The target is a HepT-like domain-containing protein from Halarsenatibacter silvermanii: MQEKIEILRAEIKEDLESIKEIKSEFDDFIDHIDWENPKDNEQVIIGYKLHNFYNACENIFKNIARFFENVAENNEWHKKLLKRMKMEIEGVRPAVISHELYLILDDFRAFRHVFRHLYDGKLDWQKQKIVVDKFDRAANMMIEELEEFCDKLKEMA

The starting design is a 72-residue minibinder: SRVEKLMAEVLIPMYPEVMEDLAENGGEVDDDIRRRLENILKMVDNFIRRNPGSPDVEKMRELRDAIRRLLQ

Predicted starting complex, target first:
């Protein structure tokens, strides 16, 4: 039990370093382009970084869910993963993220779906920009709230 | 160029990400996986066309061929 919790905490902290790296690379890229009117390739590069951010968050959430849950990972499990992270599960675990972070991350989840399914169309930069404008807040909140969750996990050991 | 190199760094990992999801899906190429593969294929084709002298072209051709086989 205690050893498994310390492994989970270590995995979360390692994955948070990946989020910090994604944020750093994103900020550097944005600083070096005309982000009000990015070129097509620049829009794809930005979109991939946002896609990667959500993948990194989702990987953390999957690891947490697998640690605490004993259910089959079917389609419904995957669809509701993010929503479960804002919920305290009584007698099992505290909430992983705040409701505010959940709402922000849900925009990134929706964007990842759009990014993955582009066919013959270009990214709608104005819609993509809405997600871009939230990225700094999303990344910072994710890091802070997951560090707090790791502290709560330590108290459970 | 910097953008060219970054585009290759985007495209190369996208394929194994889909392959991981395909494995979780029991090897079935459903509508979601098919659309993702088609999207990657278009980006890879564009890379090859626009950057024929890139050192990454050979890798892009490998990705293109692998994706085409899956979509047959």
């Amino acid at each position: 039990m205690q050893e498994k919790i310390e492994i989970l905490r270590a995995e979360i902290k390692e994955d948070l370093e990946s989020i910090k790296e994604i944020k750093s690379e994103f900020d550097d890229f944005i600083d070096h382009i005309d982000w009000e009117n990015p070129k097509d390739n620049e829009q794809v590069i930005i979109g991939y970084k946002l896609h990667n951010f959500y993948n990194a968050c989702e990987n953390i959430f999957k690891n947490i869910a697998r640690f605490f849950e004993n259910v089959a990972e079917n389609n419904e499990w995957h669809k509701k993963l993010l929503k479960r992270m804002k919920m305290e599960i009584e007698g099992v675990r505290p909430a992983v993220i705040s409701h505010e972070l959940y709402l922000i991350l849900d925009d990134f989840r929706a964007f990842r779906h759009v990014f993955r399914h582009l066919y013959d169309g270009k990214l709608d930069w104005q819609k993509q920009k809405i997600v871009v404008d939230k990225f700094d807040r999303a990344a910072n909140m994710m890091i802070e709230e997951l560090e707090e969750f790791c502290d709560k996990l330590k108290e459970m050991a | 160029s910097r953008v060219e190199k970054l585009m290759a760094e985007v495209l190369i990992p996208m394929y194994p990400e889909v392959m991981e999801d395909l494995a979780e899906n029991g090897g079935e190429v459903d509508d979601d996986i098919r659309r993702r593969l088609e999207n990657i294929l278009k980006m890879v084709d564009n890379f090859i066309r626009r950057n024929p002298g890139s050192p990454d072209v050979e890798k892009m051709r490998e990705l293109r061929d692998a994706i085409r086989r899956l979509l047959q």

The site is mostly helical. In the starting design, the binder's helix 1 lies along target residues F29, N41, V44, I45 and Y48, with polar links to D28 and N55. Helix 2 meets the target's R116 and H117 and the loop that follows, including L118, Y119 and D120. All structures and changes in binding described here are computed predictions, not experimental observations.

## Variant 1: M7A

M7A, compared with the starting design, is predicted to reduce affinity for the target. The binder's M7, in helix 1, rests against target N41, V44 and I45. Alanine cannot reach as far, so the likely cost is lost packing, though the variant's placement is too uncertain to confirm this.

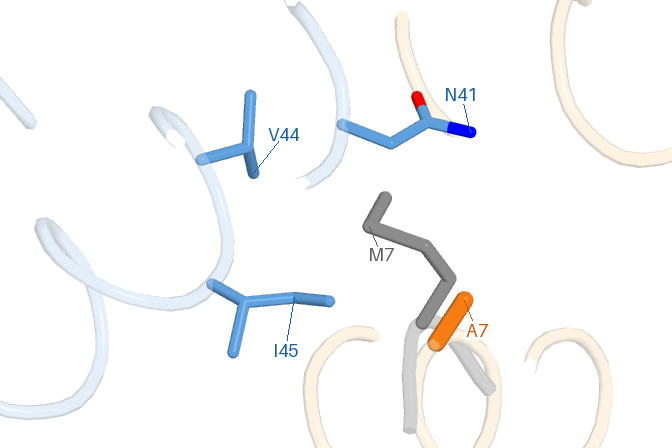
M7A laid onto the earlier design's pose near N41, V44 and I45, with the old side chain gray, the new one orange and target residues blue. Dashes in these pictures mark polar contacts in a single prediction; the discussion ignores those that don't recur across predictions.

## Variant 2: V10A

The V10A variant is expected to bind the target worse. One turn further along helix 1, the branched V10 nestles against target I45 and Y48. No reliable pose emerges with alanine, but removing valine's methyl groups plausibly leaves this hydrophobic patch underfilled.

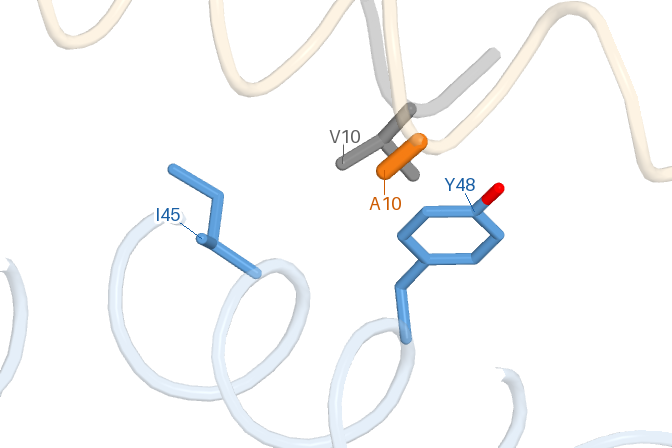
V10A with target residues I45 and Y48.

## Variant 3: N39G

Predicted binding, given N39G, stays about level. N39 in helix 2 leans on target L118, whereas glycine only grazes L118 and Y119. Elsewhere, the binder's M14 loses contact with target Y48. The asparagine seems dispensable here, but removing it brings no gain, so the starting design stays.

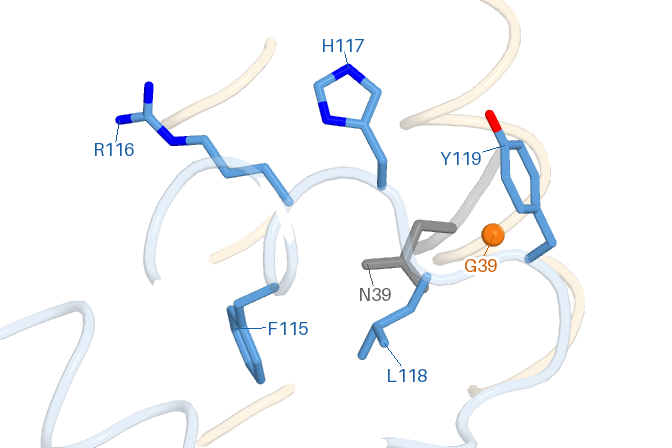
N39G beside the target stretch from F115 to Y119.

## Variant 4: P13G

Relative to the starting design, P13G makes the predicted interaction far stronger. P13 in helix 1 sits against target Y48, which glycine scarcely reaches. The binder's R36 and N39 also lose their packing with target R116 and L118, respectively.

Lost contacts do not explain such a gain. Proline is rigid and lacks the backbone NH needed for helical hydrogen bonding, so removing it may let the helix settle better. P13G is carried forward as the best design so far.

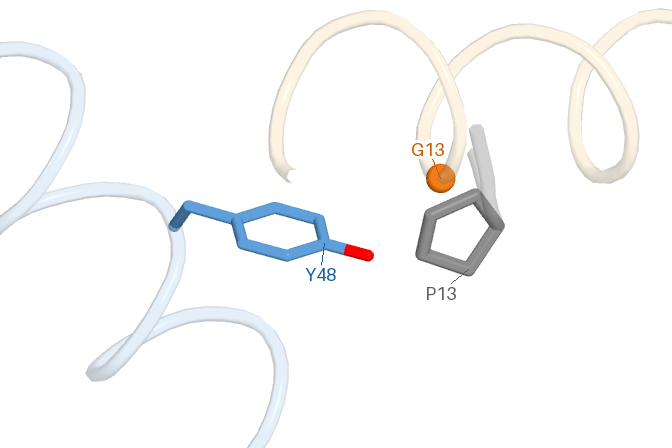
P13G with target residue Y48.

## Variant 5: M7A

M7A, compared with the best design so far, is predicted to reduce affinity sharply. With G13 in place, M7 lies against target N41 and V44, and alanine again leaves the pose uncertain. A loss in both backgrounds suggests that methionine's long, flexible side chain helps anchor helix 1.

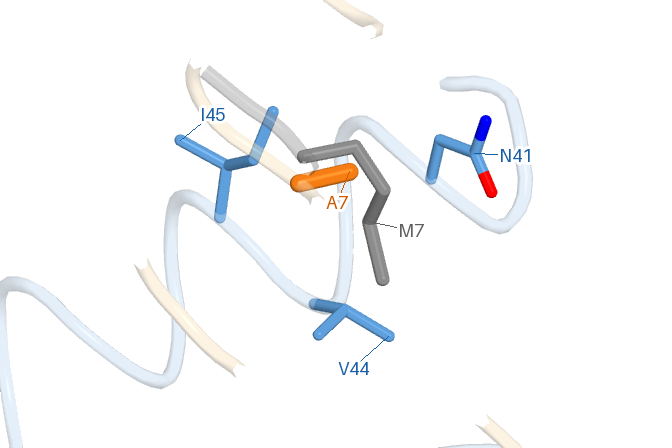
M7A with target residues N41, V44 and I45.

## Variant 6: L37Y

The L37Y variant is predicted to bind much worse. L37 in helix 2 has no consistent contact with the target, and the variant cannot be placed with confidence, so contacts offer no explanation. One possibility is that the bulkier tyrosine disturbs the binder's own fold.

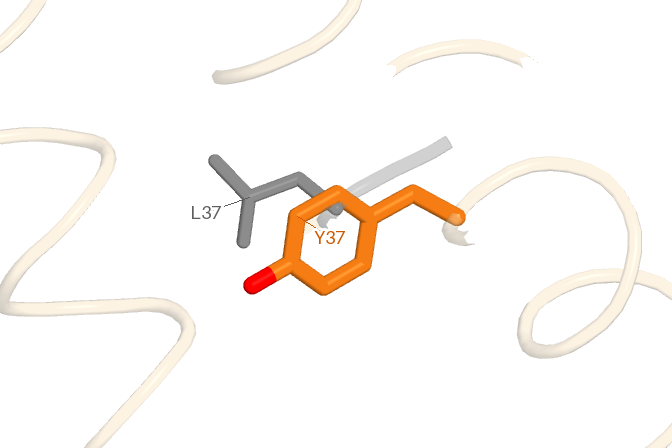
L37Y, with no target residue close enough to be drawn.

## Variant 7: M14H

Modelled binding, given M14H, drops steeply. M14 in helix 1 lies against the target's aromatic Y48 and F115, good partners for a pliable, nonpolar side chain. Histidine is stiffer and more polar and probably fits them poorly, although no dependable pose shows how.

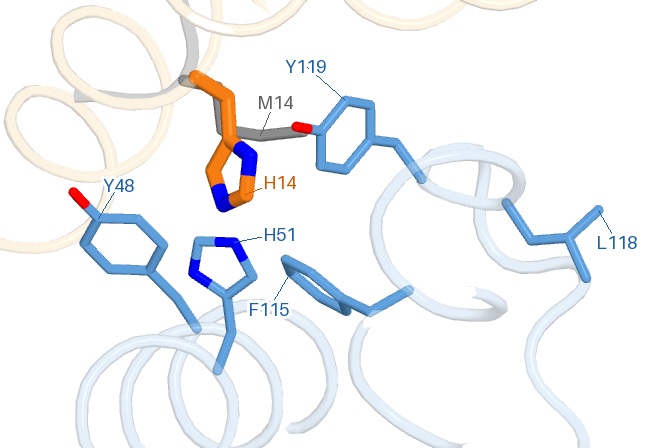
M14H among target residues Y48, H51, F115, L118 and Y119.

## Variant 8: V10N

Relative to the best design so far, V10N makes the predicted interaction far weaker. Asparagine is near valine in size, but offers an amide where valine gives nonpolar surface to target I45 and Y48. The pose is unresolved, yet burying an amide without hydrogen-bond partners would be costly.

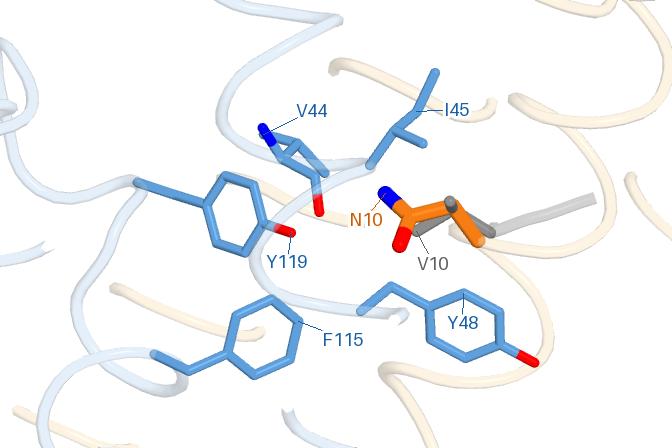
V10N among target residues V44, I45, Y48, F115 and Y119.

## Variant 9: L6F

L6F, compared with the best design so far, is predicted to lower affinity. Leucine and phenylalanine at this helix 1 position both touch target F29 and I45, so the contacts alone do not account for the loss. The larger, flat ring may simply fit less comfortably.

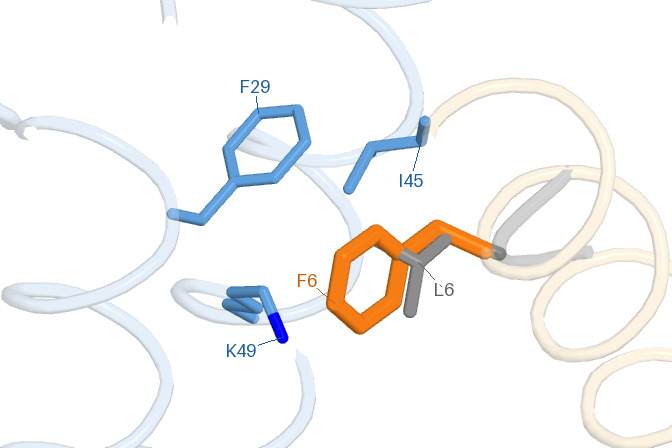
L6F with target residues F29, I45 and K49.

## Variant 10: R35S

The R35S variant is expected to bind the target better. By now, R35 in helix 2 has no lasting contact with the target, whereas serine sits against target H117 and hydrogen bonds to it. The binder's R36 regains its contact with target R116, and N39 shifts its hydrogen bonding from the backbone of target L118 to that of F115 and R116.

A short polar side chain may let helix 2 seat more snugly here. R35S joins P13G in the best design so far.

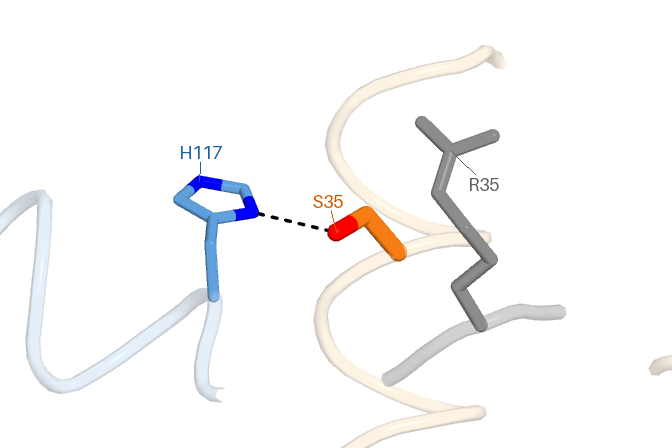
R35S with target residue H117.

## Variant 11: V10S

Predicted binding, given V10S, drops. Serine keeps valine's contact with target Y48 but loses I45, and a new contact between the binder's M43 and target L118 does not make up the difference. As with alanine and asparagine, the likely problem is too little nonpolar bulk.

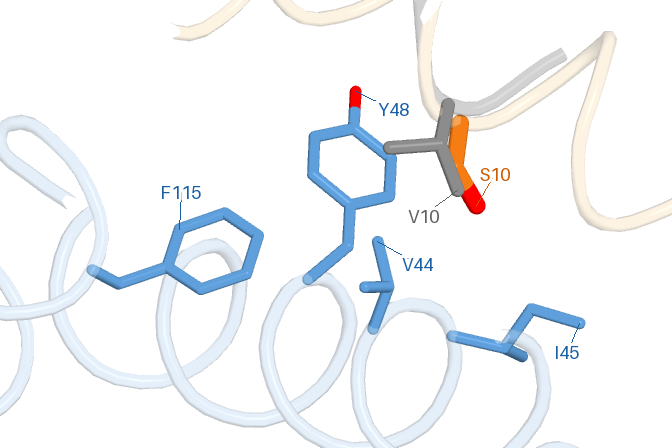
V10S among target residues V44, I45, Y48 and F115.

## Variant 12: R36Y

Relative to the best design so far, R36Y makes the modelled interaction much weaker. R36 in helix 2 lies along target R116 and H117, despite sharing a positive charge with R116. Tyrosine removes that repulsion and still touches R116, but loses H117. Arginine's shape and reach may matter more than the charge penalty.

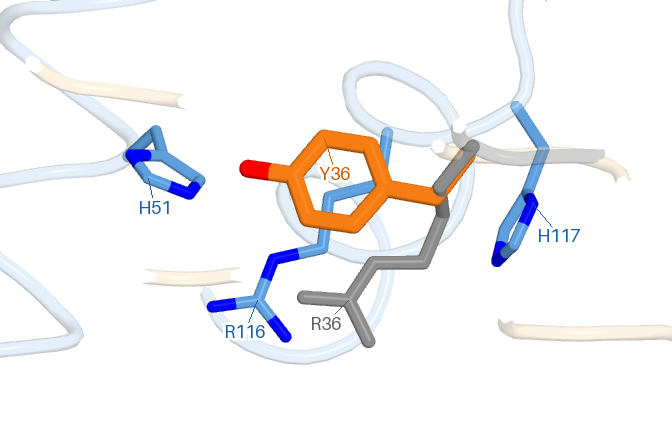
R36Y with target residues H51, R116 and H117.

## Variant 13: N39G

N39G, compared with the best design so far, is predicted to enhance affinity. Glycine gives up N39's hydrogen bonds to the backbone of target F115 and R116, and only brushes L118, Y119 and D120. The binder's S35 also loses its hydrogen bond to target H117. In exchange, the binder's K42 gains contact with target Y119, and M43 with L118 and D120.

Removing the side chain seems to let the next turn of helix 2 settle against the target loop. The same mutation made little difference before P13G+R35S, so its value depends on the background. N39G is carried forward.

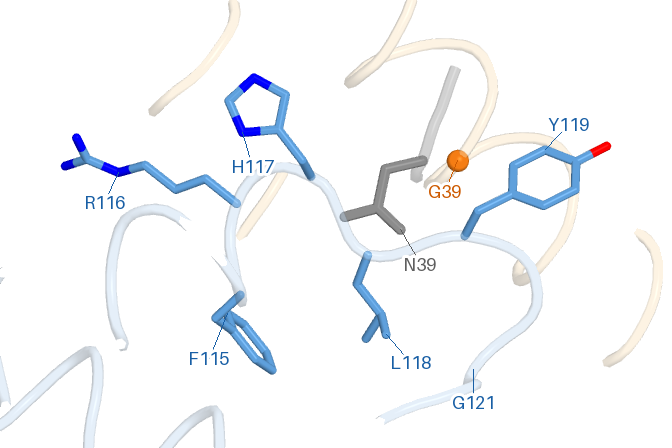
N39G with target residues F115, R116, H117, L118, Y119 and G121.

## Variant 14: R36Q

The R36Q variant is predicted to bind far worse. Glutamine keeps arginine's contacts with target R116 and H117 and adds a hydrogen bond to R116. The binder also gains a hydrogen bond from R2 to target H32 and a salt bridge from D21 to target R116. However, its M43 and N46 both lose their hold on target D120.

That loosening may contribute, but the contacts do not fully explain so large a loss. As with tyrosine, removing the like charge fails to pay off.

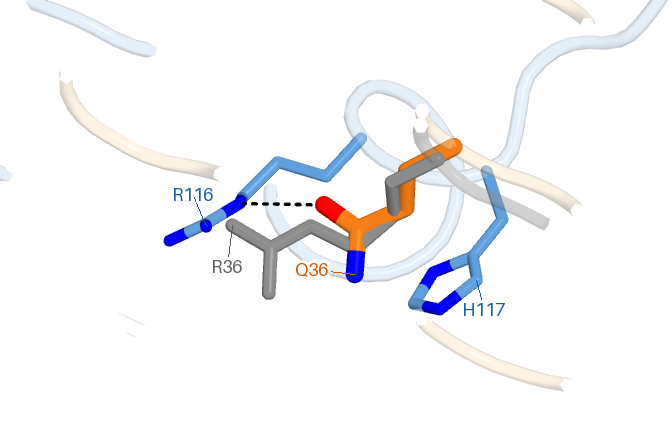
R36Q with target residues R116 and H117.

## Variant 15: M43L

Computed binding, given M43L, drops. M43 in helix 2 spreads across target L118, D120 and G121, while leucine touches V44 instead. The binder's K42 also loses target Y119, and N46 loses its hydrogen bond to D120. The shorter, branched leucine apparently cannot follow the loop as methionine does.

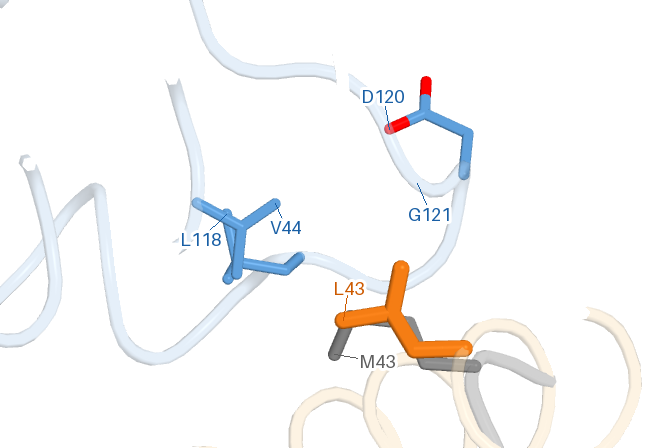
M43L with target residues V44, L118, D120 and G121.

## Variant 16: V10A

Relative to the best design so far, V10A makes the predicted interaction weaker. Like serine, alanine keeps target Y48 but loses I45, and the binder's M43 slips from target D120. Since a small nonpolar residue also falls short, position 10 seems to need enough bulk to span both I45 and Y48.

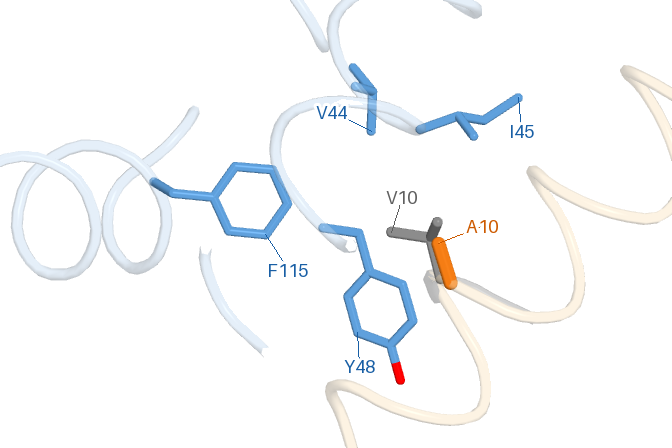
V10A among target residues V44, I45, Y48 and F115.

## The final design

The best design overall carries P13G+R35S+N39G: SRVEKLMAEVLIGMYPEVMEDLAENGGEVDDDIRSRLEGILKMVDNFIRRNPGSPDVEKMRELRDAIRRLLQ

It is predicted to bind far better than the starting design, and its interface is modelled with confidence.

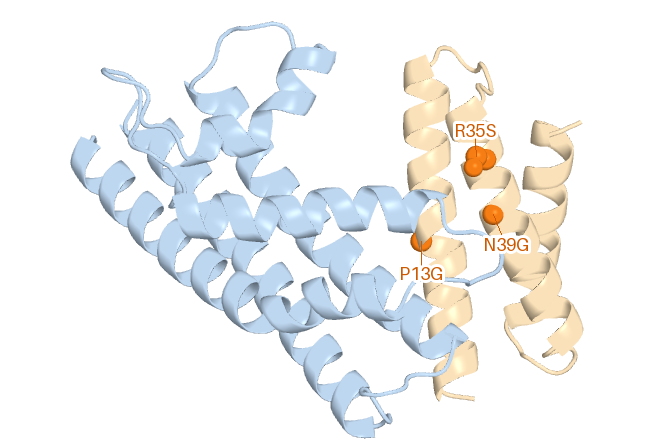
The final complex, with the target pale blue, the binder pale orange and the side chains that differ from the start as orange spheres.

## What this target wants

The predictions favor a nonpolar face on helix 1, with L6 against target F29 and I45, M7 against N41, V44 and I45, V10 against I45 and Y48, and M14 against Y48 and F115. The binder's E17 adds hydrogen bonds to target H51 and N55 and a salt bridge to R116, though no variant tests it.

On helix 2, they favor arginine at 36 along target R116 and H117, and a flexible methionine at 43 across L118, D120 and G121. Untested supporting contacts come from the binder's D32 to target H117, K42 to Y119 and D120, and N46 to D120. Small residues suit the positions between these anchors: glycine at 13 on helix 1, serine at 35 and, with those in place, glycine at 39.

The predictions argue against proline at 13, shrinking M7 or V10, polar replacements at 10 or 14, aromatic rings at 6, 36 or 37, and leucine at 43. They also favor keeping R36 over a neutral glutamine, even with the target's R116 so close.